# Mutating a minibinder against a polyhydroxyalkanoic acid system protein

The target is a polyhydroxyalkanoic acid system protein from the Bacteroidota/Chlorobiota group.

Target sequence: MARIQQTIQTSKSALEMRLLIDTKVLTRPELAMLISEHHWEENVLHASGKLGNGTITVADQLVTVDIELSLFGSAAKGAIEQTLKEKIKMLDK

Starting binder sequence: SEEEYEKAANEFIRFLFNPDKNNEETYEKDYEKFVNFFKEFKKEHPEEVKDFYKSAKKVYEKEKAKGEKTGSYYALKLVHDVLKEVLN

This is the structural model for those sequences.
């Protein structure tokens, strides 16, 4: 099974990025289909679902993604990795 | 082939996470491709397909009830309809 580990530079504080993820990403209906459970522990978002299990860690000017992909998610690793980077960059605008 | 399978899986993810580009035309264009992909996936993982359909139906019905034919609506409709056909 594949694993995604990314570090993404941003211009947002940890607090700003967490708020954006909560309001602009986690509210999307297409994610509701894929995510079974998610919760924050401080600045670490834990999530699990159809694509795998992992974390998104927010810090000032930095987002770290660490996901262990399921069999389904491993087949689409490239698209998942690209999508995560694109979505985080879009929040930074 | 395995390469074609992975290509279809990547296309499915890009489709799902770019809903603003989805409409009735993309629904019609992508339908058979995703039916074929999920039929292949079902051969090895039938219970995962059933679970995915359960989740997709719930989310699609909620989105449909809003009454707006947005990109998210068409994306969710396609996934719901594809999985329903695959499980039929």
């Amino acid at each position: 099974m594949a694993r995604i580990q990314q570090t993404i530079q941003t211009s947002k504080s940890a607090l700003e990025m967490r708020l954006l993820i909560d309001t602009k990403v986690l509210t999307r209906p297409e994610l509701a289909m894929l995510i079974s459970e998610h919760h924050w522990e401080e600045n670490v978002l834990h999530a699990s679902g159809k694509l795998g299990n992992g974390t998104i860690t927010v810090a000032d000017q930095l987002v770290t993604v660490d996901i262990e992909l399921s069999l389904f998610g491993s087949a689409a690793k490239g698209a998942i990795e690209q999508t995560l980077k694109e979505k985080i960059k879009m929040l930074d605008k | 082939s395995e390469e074609e399978y992975e290509k279809a899986a990547n296309e499915f993810i890009r489709f799902l996470f770019n809903p603003d580009k989805n409409n009735e035309e993309t629904y019609e264009k992508d339908y058979e491709k995703f039916v074929n992909f999920f039929k292949e996936f079902k051969k090895e993982h039938p219970e995962e397909v059933k679970d995915f359909y359960k989740s997709a139906k719930k989310v699609y019905e909620k989105e449909k009830a809003k009454g707006e034919k947005t990109g998210s609506y068409y994306a969710l409709k396609l996934v719901h309809d594809v999985l329903k056909e695959v499980l039929n």

Every structure and change in binding described here is predicted by computation rather than measured.

## Step 1: R14N

The R14N variant's predicted grip on the target is no tighter or looser than before. In helix 1 of the binder, Arg14 rests against target Ala79 and hydrogen-bonds to target Gln82. The shorter asparagine only grazes target Ala79 and Thr83, so the arginine's contacts appear to be worth little. The starting sequence remains the working design.

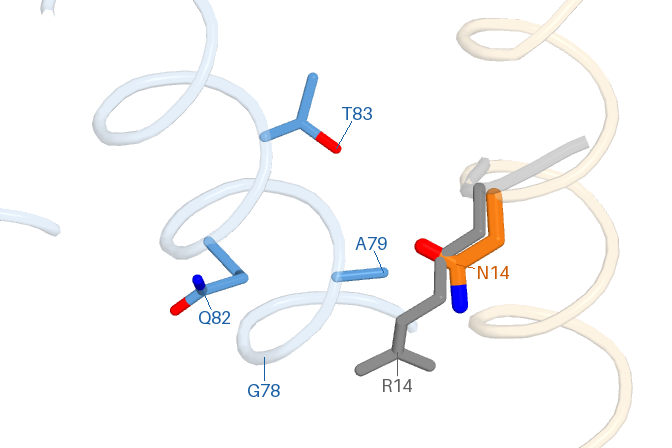
R14N near target Ala79, Gln82 and Thr83, with the old side chain in gray, the new one in orange and target residues in blue. Here and below, any dashes link polar atoms that lie close in one sampled model; only those that persist from model to model count as bonds in the text.

## Step 2: Y5R/R14L/E63V

If Y5R/R14L/E63V were made, binding would probably be about the same. The binder's Tyr5 lies against target Ala75, whereas arginine there finds no steady partner. Leucine at position 14 keeps the contact with target Ala79 but cannot hydrogen-bond through its side chain. In binder helix 3, Val63 meets target Pro29, which the glutamate only brushed, and Ser55 settles against target Met33. Small gains and losses may cancel, or none may matter much. The working design is unchanged.

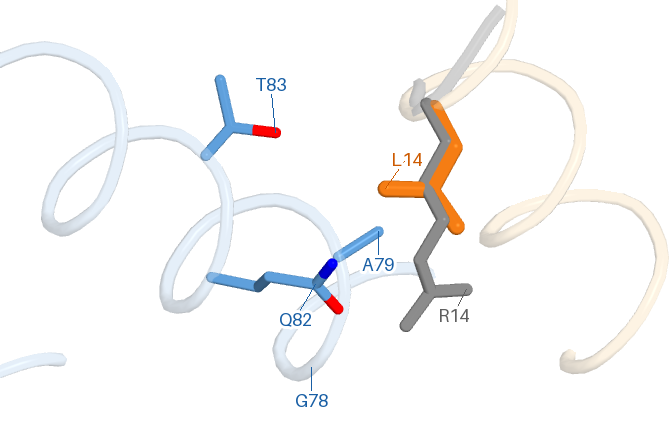
R14L beside target Ala79, Gln82 and Thr83.

## Step 3: A9L/L16V/F37H

The model's output for A9L/L16V/F37H is severely impaired binding. The binder's Ala9 sits against target Ala75 and Ala76, and leucine there extends to target Phe72 as well. Meanwhile binder Phe12 loses that ring, and the more polar His37 fails to hold it as Phe37 did. Shortening binder Leu16 to valine gives up target Glu30 and Leu34, leaving Met33. Crowding at position 9 and poorer nonpolar packing are both plausible causes, but they cannot be separated here. The mutations are dropped.

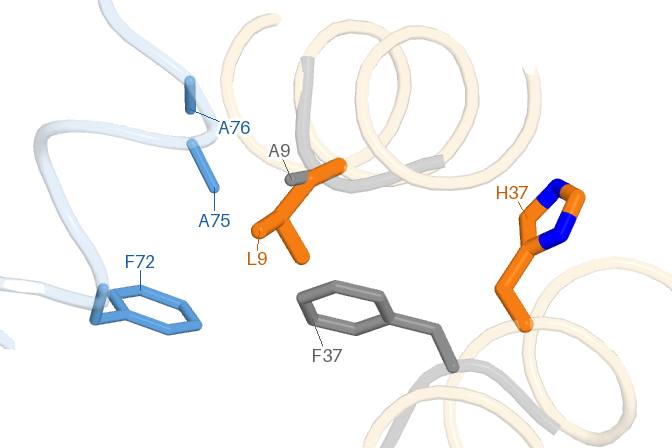
A9L and F37H around target Phe72, Ala75 and Ala76.

## Step 4: F17E

The F17E variant's grip is predicted to be looser than before. The binder's Phe17, late in helix 1, lays its ring against target Leu31, Leu34 and Thr83. Glutamate forms salt bridges with target Arg28 and Lys87 but leaves the leucines, and binder Ser72 loses its hydrogen bond to target Arg28. Charge pairs, which must compete with water, apparently do not repay the lost hydrophobic contact. The working design keeps Phe17.

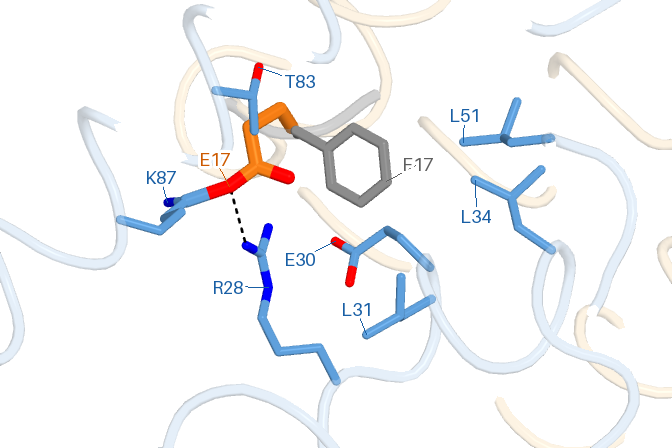
F17E among target Arg28, Leu31, Leu34, Thr83 and Lys87.

## Step 5: F38L/E63K

With F38L/E63K, binding would probably be compromised. Phe38, in binder helix 2, touches target Phe72, and the smaller leucine makes no lasting contact. Binder Lys63 loses the glutamate's faint touch on target Pro29, while binder Ser72 loses its hydrogen bonds to target Arg28 and Glu30. The cost could come from thinner cover over the target's ring, from disturbance around its Arg28, or from both. Neither mutation is kept.

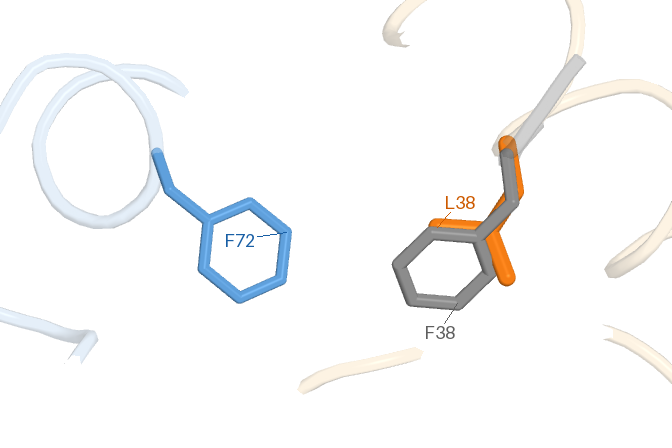
F38L next to target Phe72.

## Step 6: S55D

For S55D, the model returns essentially unaltered binding. Ser55, in binder helix 3, only skims target Met33 and Lys50, while aspartate lies against that lysine and forms a salt bridge. The lysine already pairs with binder Asp51, which may be why another acid adds little. The working design retains serine.

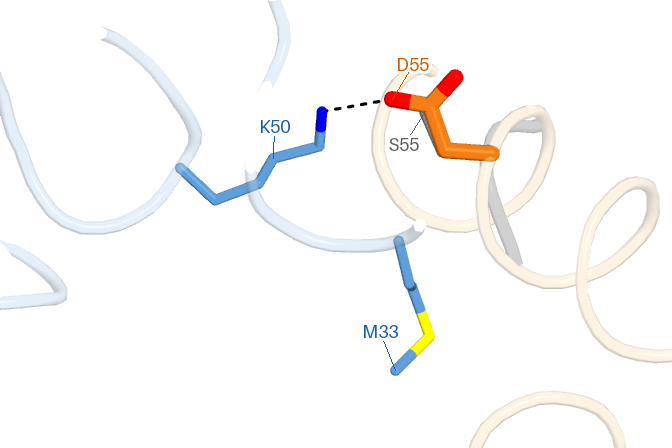
S55D near target Met33 and Lys50.

## Step 7: N10I

The N10I variant's computed grip is far looser than before. Asn10, in binder helix 1, hydrogen-bonds to the backbone of target Ala75 and Ala79 and nestles against target Ala76 and Ala79. Isoleucine keeps only a nonpolar contact with target Ala79, and binder Tyr5 and Arg14 also lose their packing. Alanine side chains are small enough to leave the target's backbone within reach of an amide, and these bonds probably hold helix 1 in position. Asn10 stays in the working design.

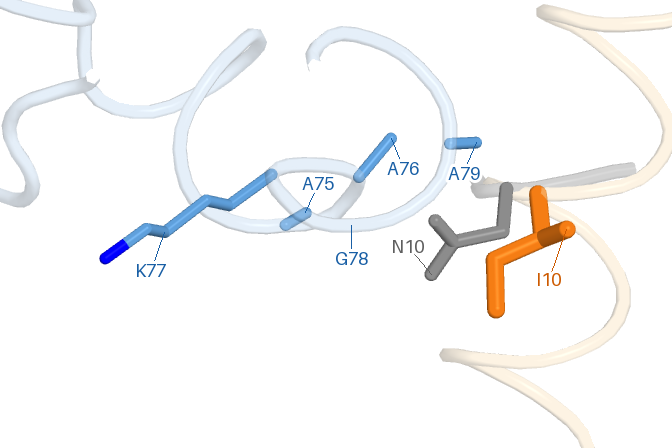
N10I facing the target stretch from Ala75 to Ala79.

## Step 8: V59I

If V59I were made, binding would probably be untouched. Valine and isoleucine at this position in binder helix 3 both meet target Pro29, Ala32 and Met33. The extra carbon preserves the branched, nonpolar character and reaches no new partner. The mutation is not carried forward.

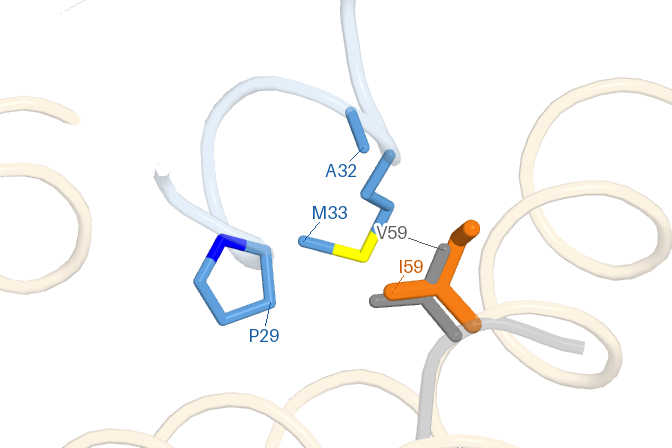
V59I against target Pro29, Ala32 and Met33.

## Step 9: F37M/V59F

The model's output for F37M/V59F is improved binding. In binder helix 2, the flexible Met37 maintains contact with target Phe72. In helix 3, Phe59 offers a broad ring to target Ala32 and Met33, though it lacks the valine's contact with target Pro29. Binder Ser55 gains a hydrogen bond to the backbone of target Met33, while binder Ala56 and Ala9 lose touch with target Met33 and Ala76, respectively. A better fit of nonpolar surfaces is plausible, but neither mutation can be credited alone. Both enter the working design.

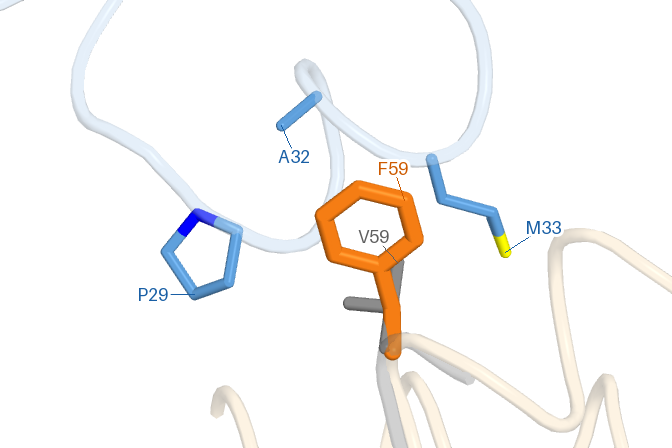
V59F beside target Pro29, Ala32 and Met33.

## Step 10: A9L/F59L

The A9L/F59L variant's predicted grip is much looser than the working design's. Binder Leu59 touches the same target residues as the phenylalanine, Ala32 and Met33. Binder Leu9 adds target Phe72 and Ala76, but its neighbors Tyr5 and Glu6 come away from target Ala75, and binder Asn10 loses its hydrogen bond to that residue's backbone. This suggests that the leucine props helix 1 away from the target: a side chain can gain contacts while costing its neighbors theirs. The pair is discarded.

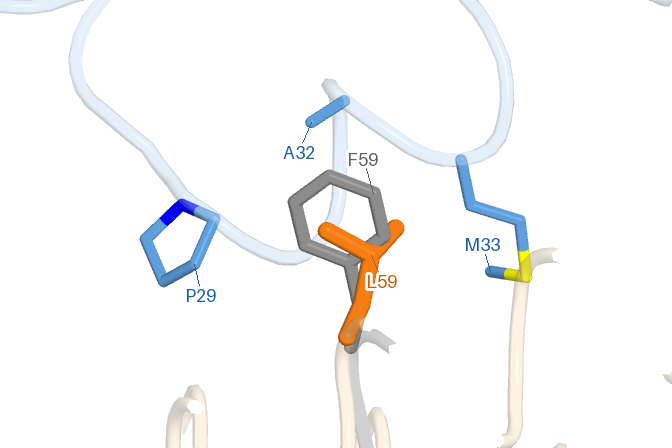
F59L near target Pro29, Ala32 and Met33.

## Step 11: K54E

Making K54E would probably leave binding much as it is. Neither lysine nor glutamate at this position in binder helix 3 has a steady target partner, which likely explains why even a charge reversal is tolerated. The working design keeps Lys54.

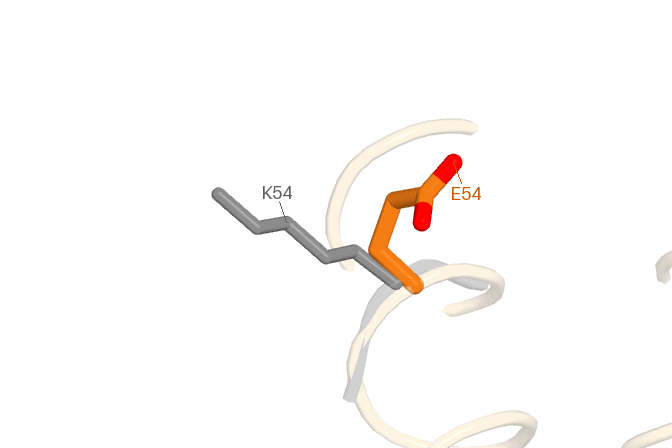
K54E, with no target residue close enough to be drawn.

## Step 12: F52W

For F52W, the model reports improved binding. Phe52, in binder helix 3, touches target Met33, Leu34, Lys50 and Phe72. Tryptophan exchanges the methionine for target Leu51 and retains the rest. Its larger, fused rings probably fill this mostly nonpolar site more completely. Because the mutation comes alone, the gain can be assigned to it, and Trp52 joins the working design.

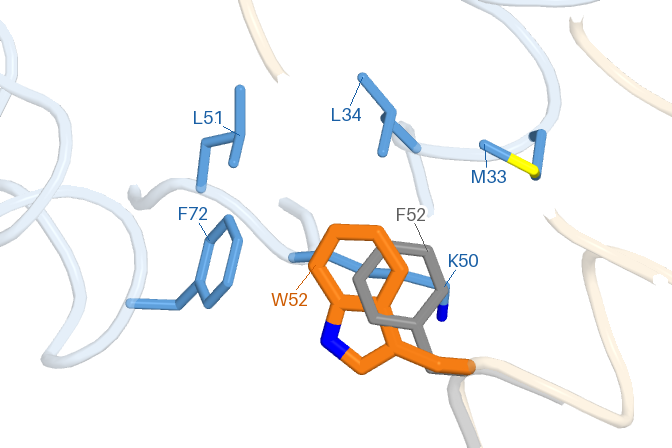
F52W among target Met33, Leu34, Lys50, Leu51 and Phe72.

## Step 13: A9M/W52F

The A9M/W52F variant's modelled grip is far looser than before. Returning binder position 52 to phenylalanine regains target Met33 but gives up target Lys50 and Leu51, and presumably undoes the previous gain. Binder Met9 behaves like the leucine in step 10: it reaches target Ala76, while binder Tyr5, Glu6 and Asn10 lose their hold on target Ala75. Even a flexible, unbranched side chain of this size seems too large here. The working design keeps Ala9 and Trp52.

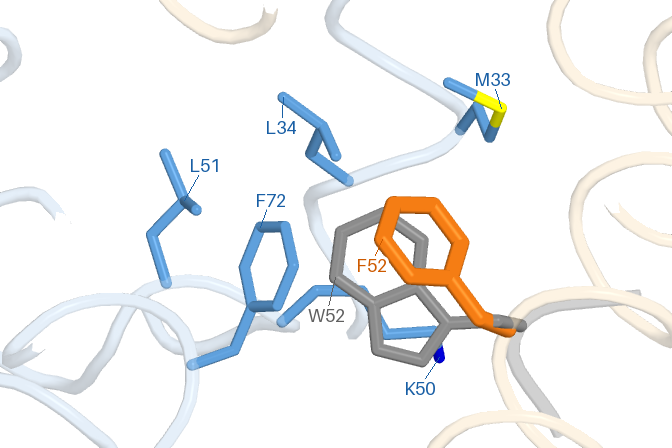
W52F among target Met33, Leu34, Lys50, Leu51 and Phe72.

## Step 14: D51W

If D51W were made, binding would probably be about the same. In binder helix 3, Asp51 forms a salt bridge with target Lys50, whereas tryptophan leans against the lysine. Binder Ser55 shifts its hydrogen bond from the backbone of target Met33 to that same lysine. The salt bridge thus appears replaceable, but the exchange brings no clear benefit and is not adopted.

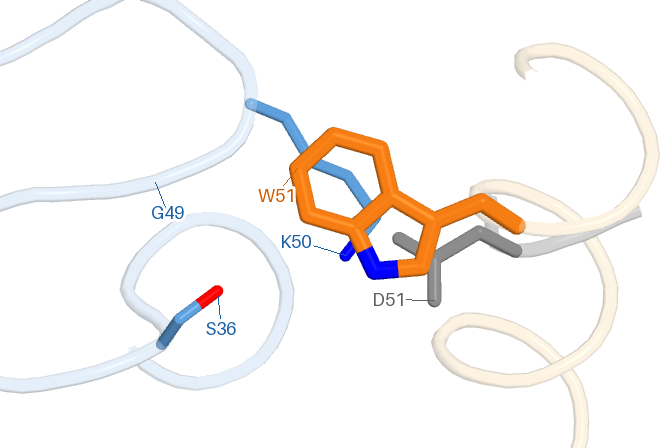
D51W near target Ser36, Gly49 and Lys50.

## Step 15: D51Y/S55L

The model's output for D51Y/S55L is impaired binding. Both new side chains rest on target Lys50, and binder Glu48 takes over the salt bridge to it. Leucine, however, cannot reproduce the hydrogen bond from binder Ser55 to the backbone of target Met33. Since position 51 tolerates tryptophan and position 55 earlier tolerates aspartate, losing a small polar residue at 55 is the likelier cause, though it is not isolated. Neither mutation is retained.

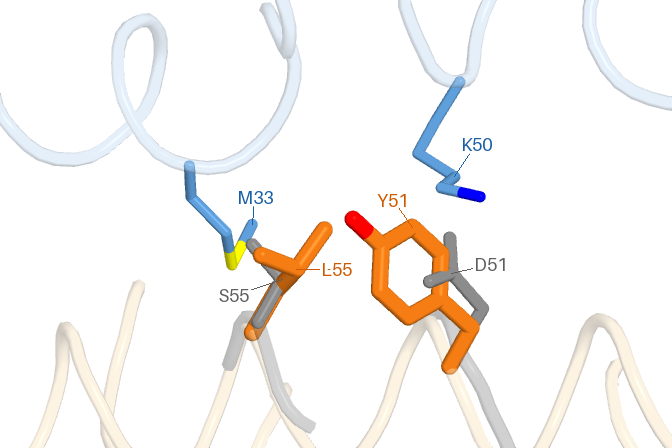
S55L and D51Y beside target Met33 and Lys50.

## Step 16: A9W/F12L/V79Y

The A9W/F12L/V79Y variant's grip is expected to be far looser than before. In the working design, Ala9 and Phe12 border target Phe72, and Val79 in binder helix 4 touches target Met33. The variant cannot be placed reliably on the target, so its new contacts are unknown. Tryptophan at position 9 fits the suspicion that bulk there is costly, but the other mutations may contribute. The working design stays as it is.

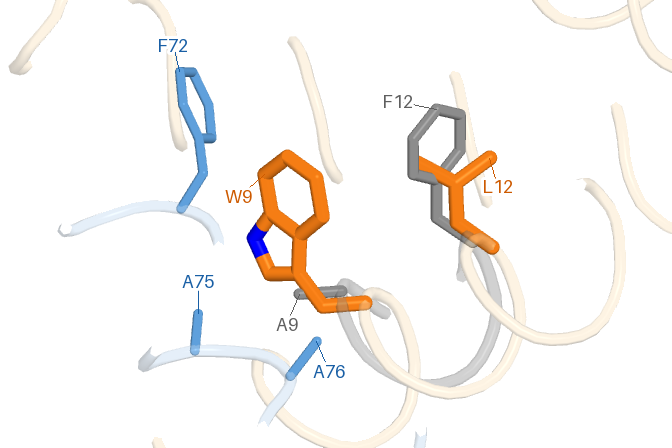
A9W and F12L with target Phe72, Ala75 and Ala76.

## Step 17: F41Y/L76P

With F41Y/L76P, binding would probably be compromised. Binder Tyr41 still meets target Phe72, as the phenylalanine does. In binder helix 4, Leu76 covers target Pro29 and Met33, whereas proline scarcely reaches the methionine. Proline also lacks the backbone NH needed for helical hydrogen bonding, so it may distort the helix. Binder Leu16 loses target Glu30 and Leu34, and binder Trp52 loses target Leu51, consistent with a wider shift. Both mutations are set aside.

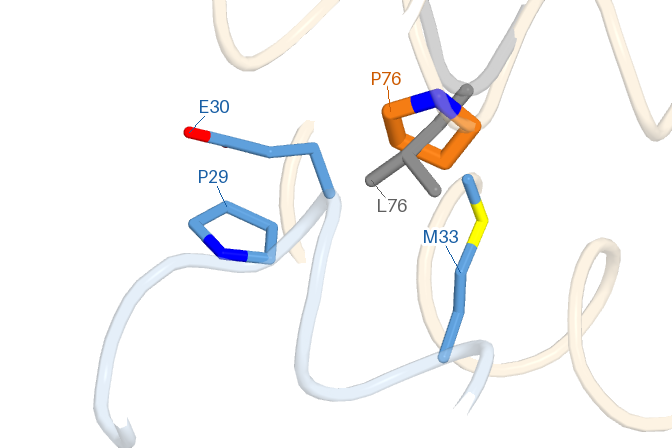
L76P near target Pro29, Glu30 and Met33.

## Step 18: F15Y/P19A/H45K

For F15Y/P19A/H45K, the model returns improved binding. The mutated residues' own contacts do not explain why. Binder position 15 has no steady target partner before or after, and the loop residues Ala19 and Lys45 keep their predecessors' contacts with target Glu30 and Leu71, respectively.

Elsewhere, binder Asp20 gains a salt bridge with target Arg28, binder Ser55 hydrogen-bonds to target Lys50, and binder Phe59 reaches target Pro29, while binder Leu16 and Phe17 lose some packing. Removing the rigid proline might let its loop settle differently, but that is only an inference. All three mutations enter the working design.

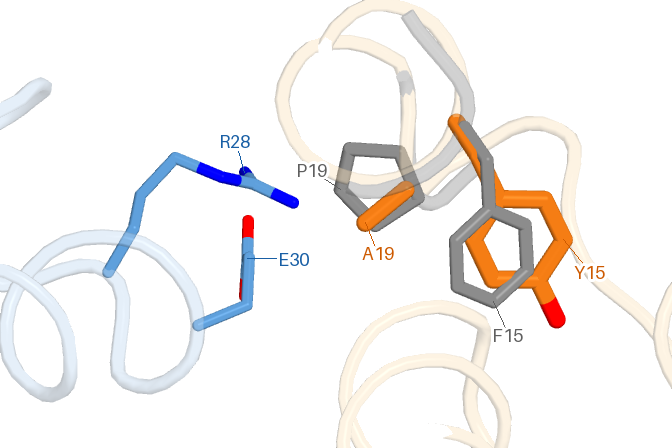
P19A and F15Y with target Arg28 and Glu30.

## Step 19: I13V

The I13V variant's predicted grip is about as tight as before. Ile13, in binder helix 1, touches target Leu51, Phe72, Ala76, Ala79 and Ile80. The shorter valine no longer reaches the leucine or the phenylalanine, yet its remaining nonpolar contacts appear sufficient. The working design keeps Ile13.

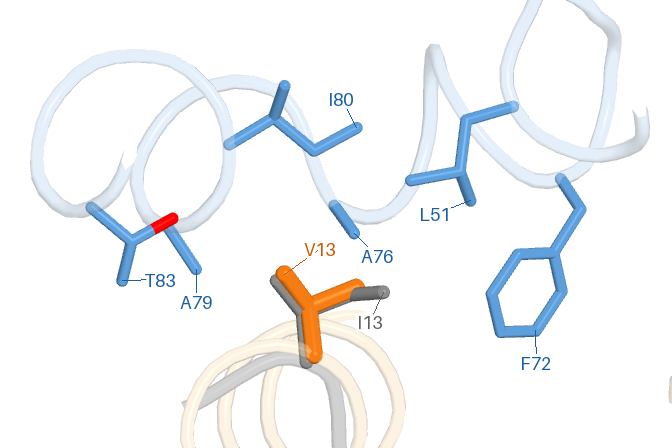
I13V among target Leu51, Phe72, Ala76, Ala79 and Ile80.

## The final design

The best design overall is the working design from step 18, which carries F15Y/P19A/F37M/H45K/F52W/V59F. It is predicted to bind far better than the start, and its interface is modelled with confidence.

Final binder sequence: SEEEYEKAANEFIRYLFNADKNNEETYEKDYEKFVNMFKEFKKEKPEEVKDWYKSAKKFYEKEKAKGEKTGSYYALKLVHDVLKEVLN

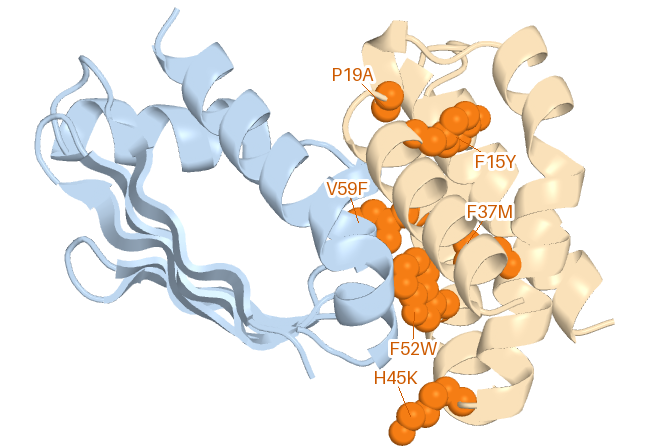
The whole final complex, with the target in pale blue, the binder in pale orange and side chains that differ from the start as orange spheres.

## What this target wants from a binder

Along the target's Ala75, Ala76 and Ala79, the predictions favor a closely seated helix, with a small residue at binder position 9 and asparagine at 10 to bond to the target's backbone. Isoleucine at 10 is very costly by itself. Every variant with a larger residue at 9 also fares far worse, although each carries other mutations.

Around the target's Leu31, Met33, Leu34, Leu51 and Phe72, the predictions favor broad hydrophobic cover. The clearest cases are binder Phe17 and Trp52, each supported by a single mutation. Binder Met37 and Phe59 help as a pair, and position 13 accepts isoleucine or valine. Combined mutations give weaker grounds for keeping binder Phe12, Leu16, Phe38 and Leu76. The binder's Tyr15, Ala19 and Lys45 are favored as a group, with their individual roles unresolved.

Charge appears to matter less, since binder positions 14, 51, 54 and 55 each tolerate a change in it, although 55 seems best kept small and polar. The predictions argue against adding bulk at position 9, removing the amide at 10, trading the ring at 17 for salt bridges and, less certainly, placing proline within helix 4.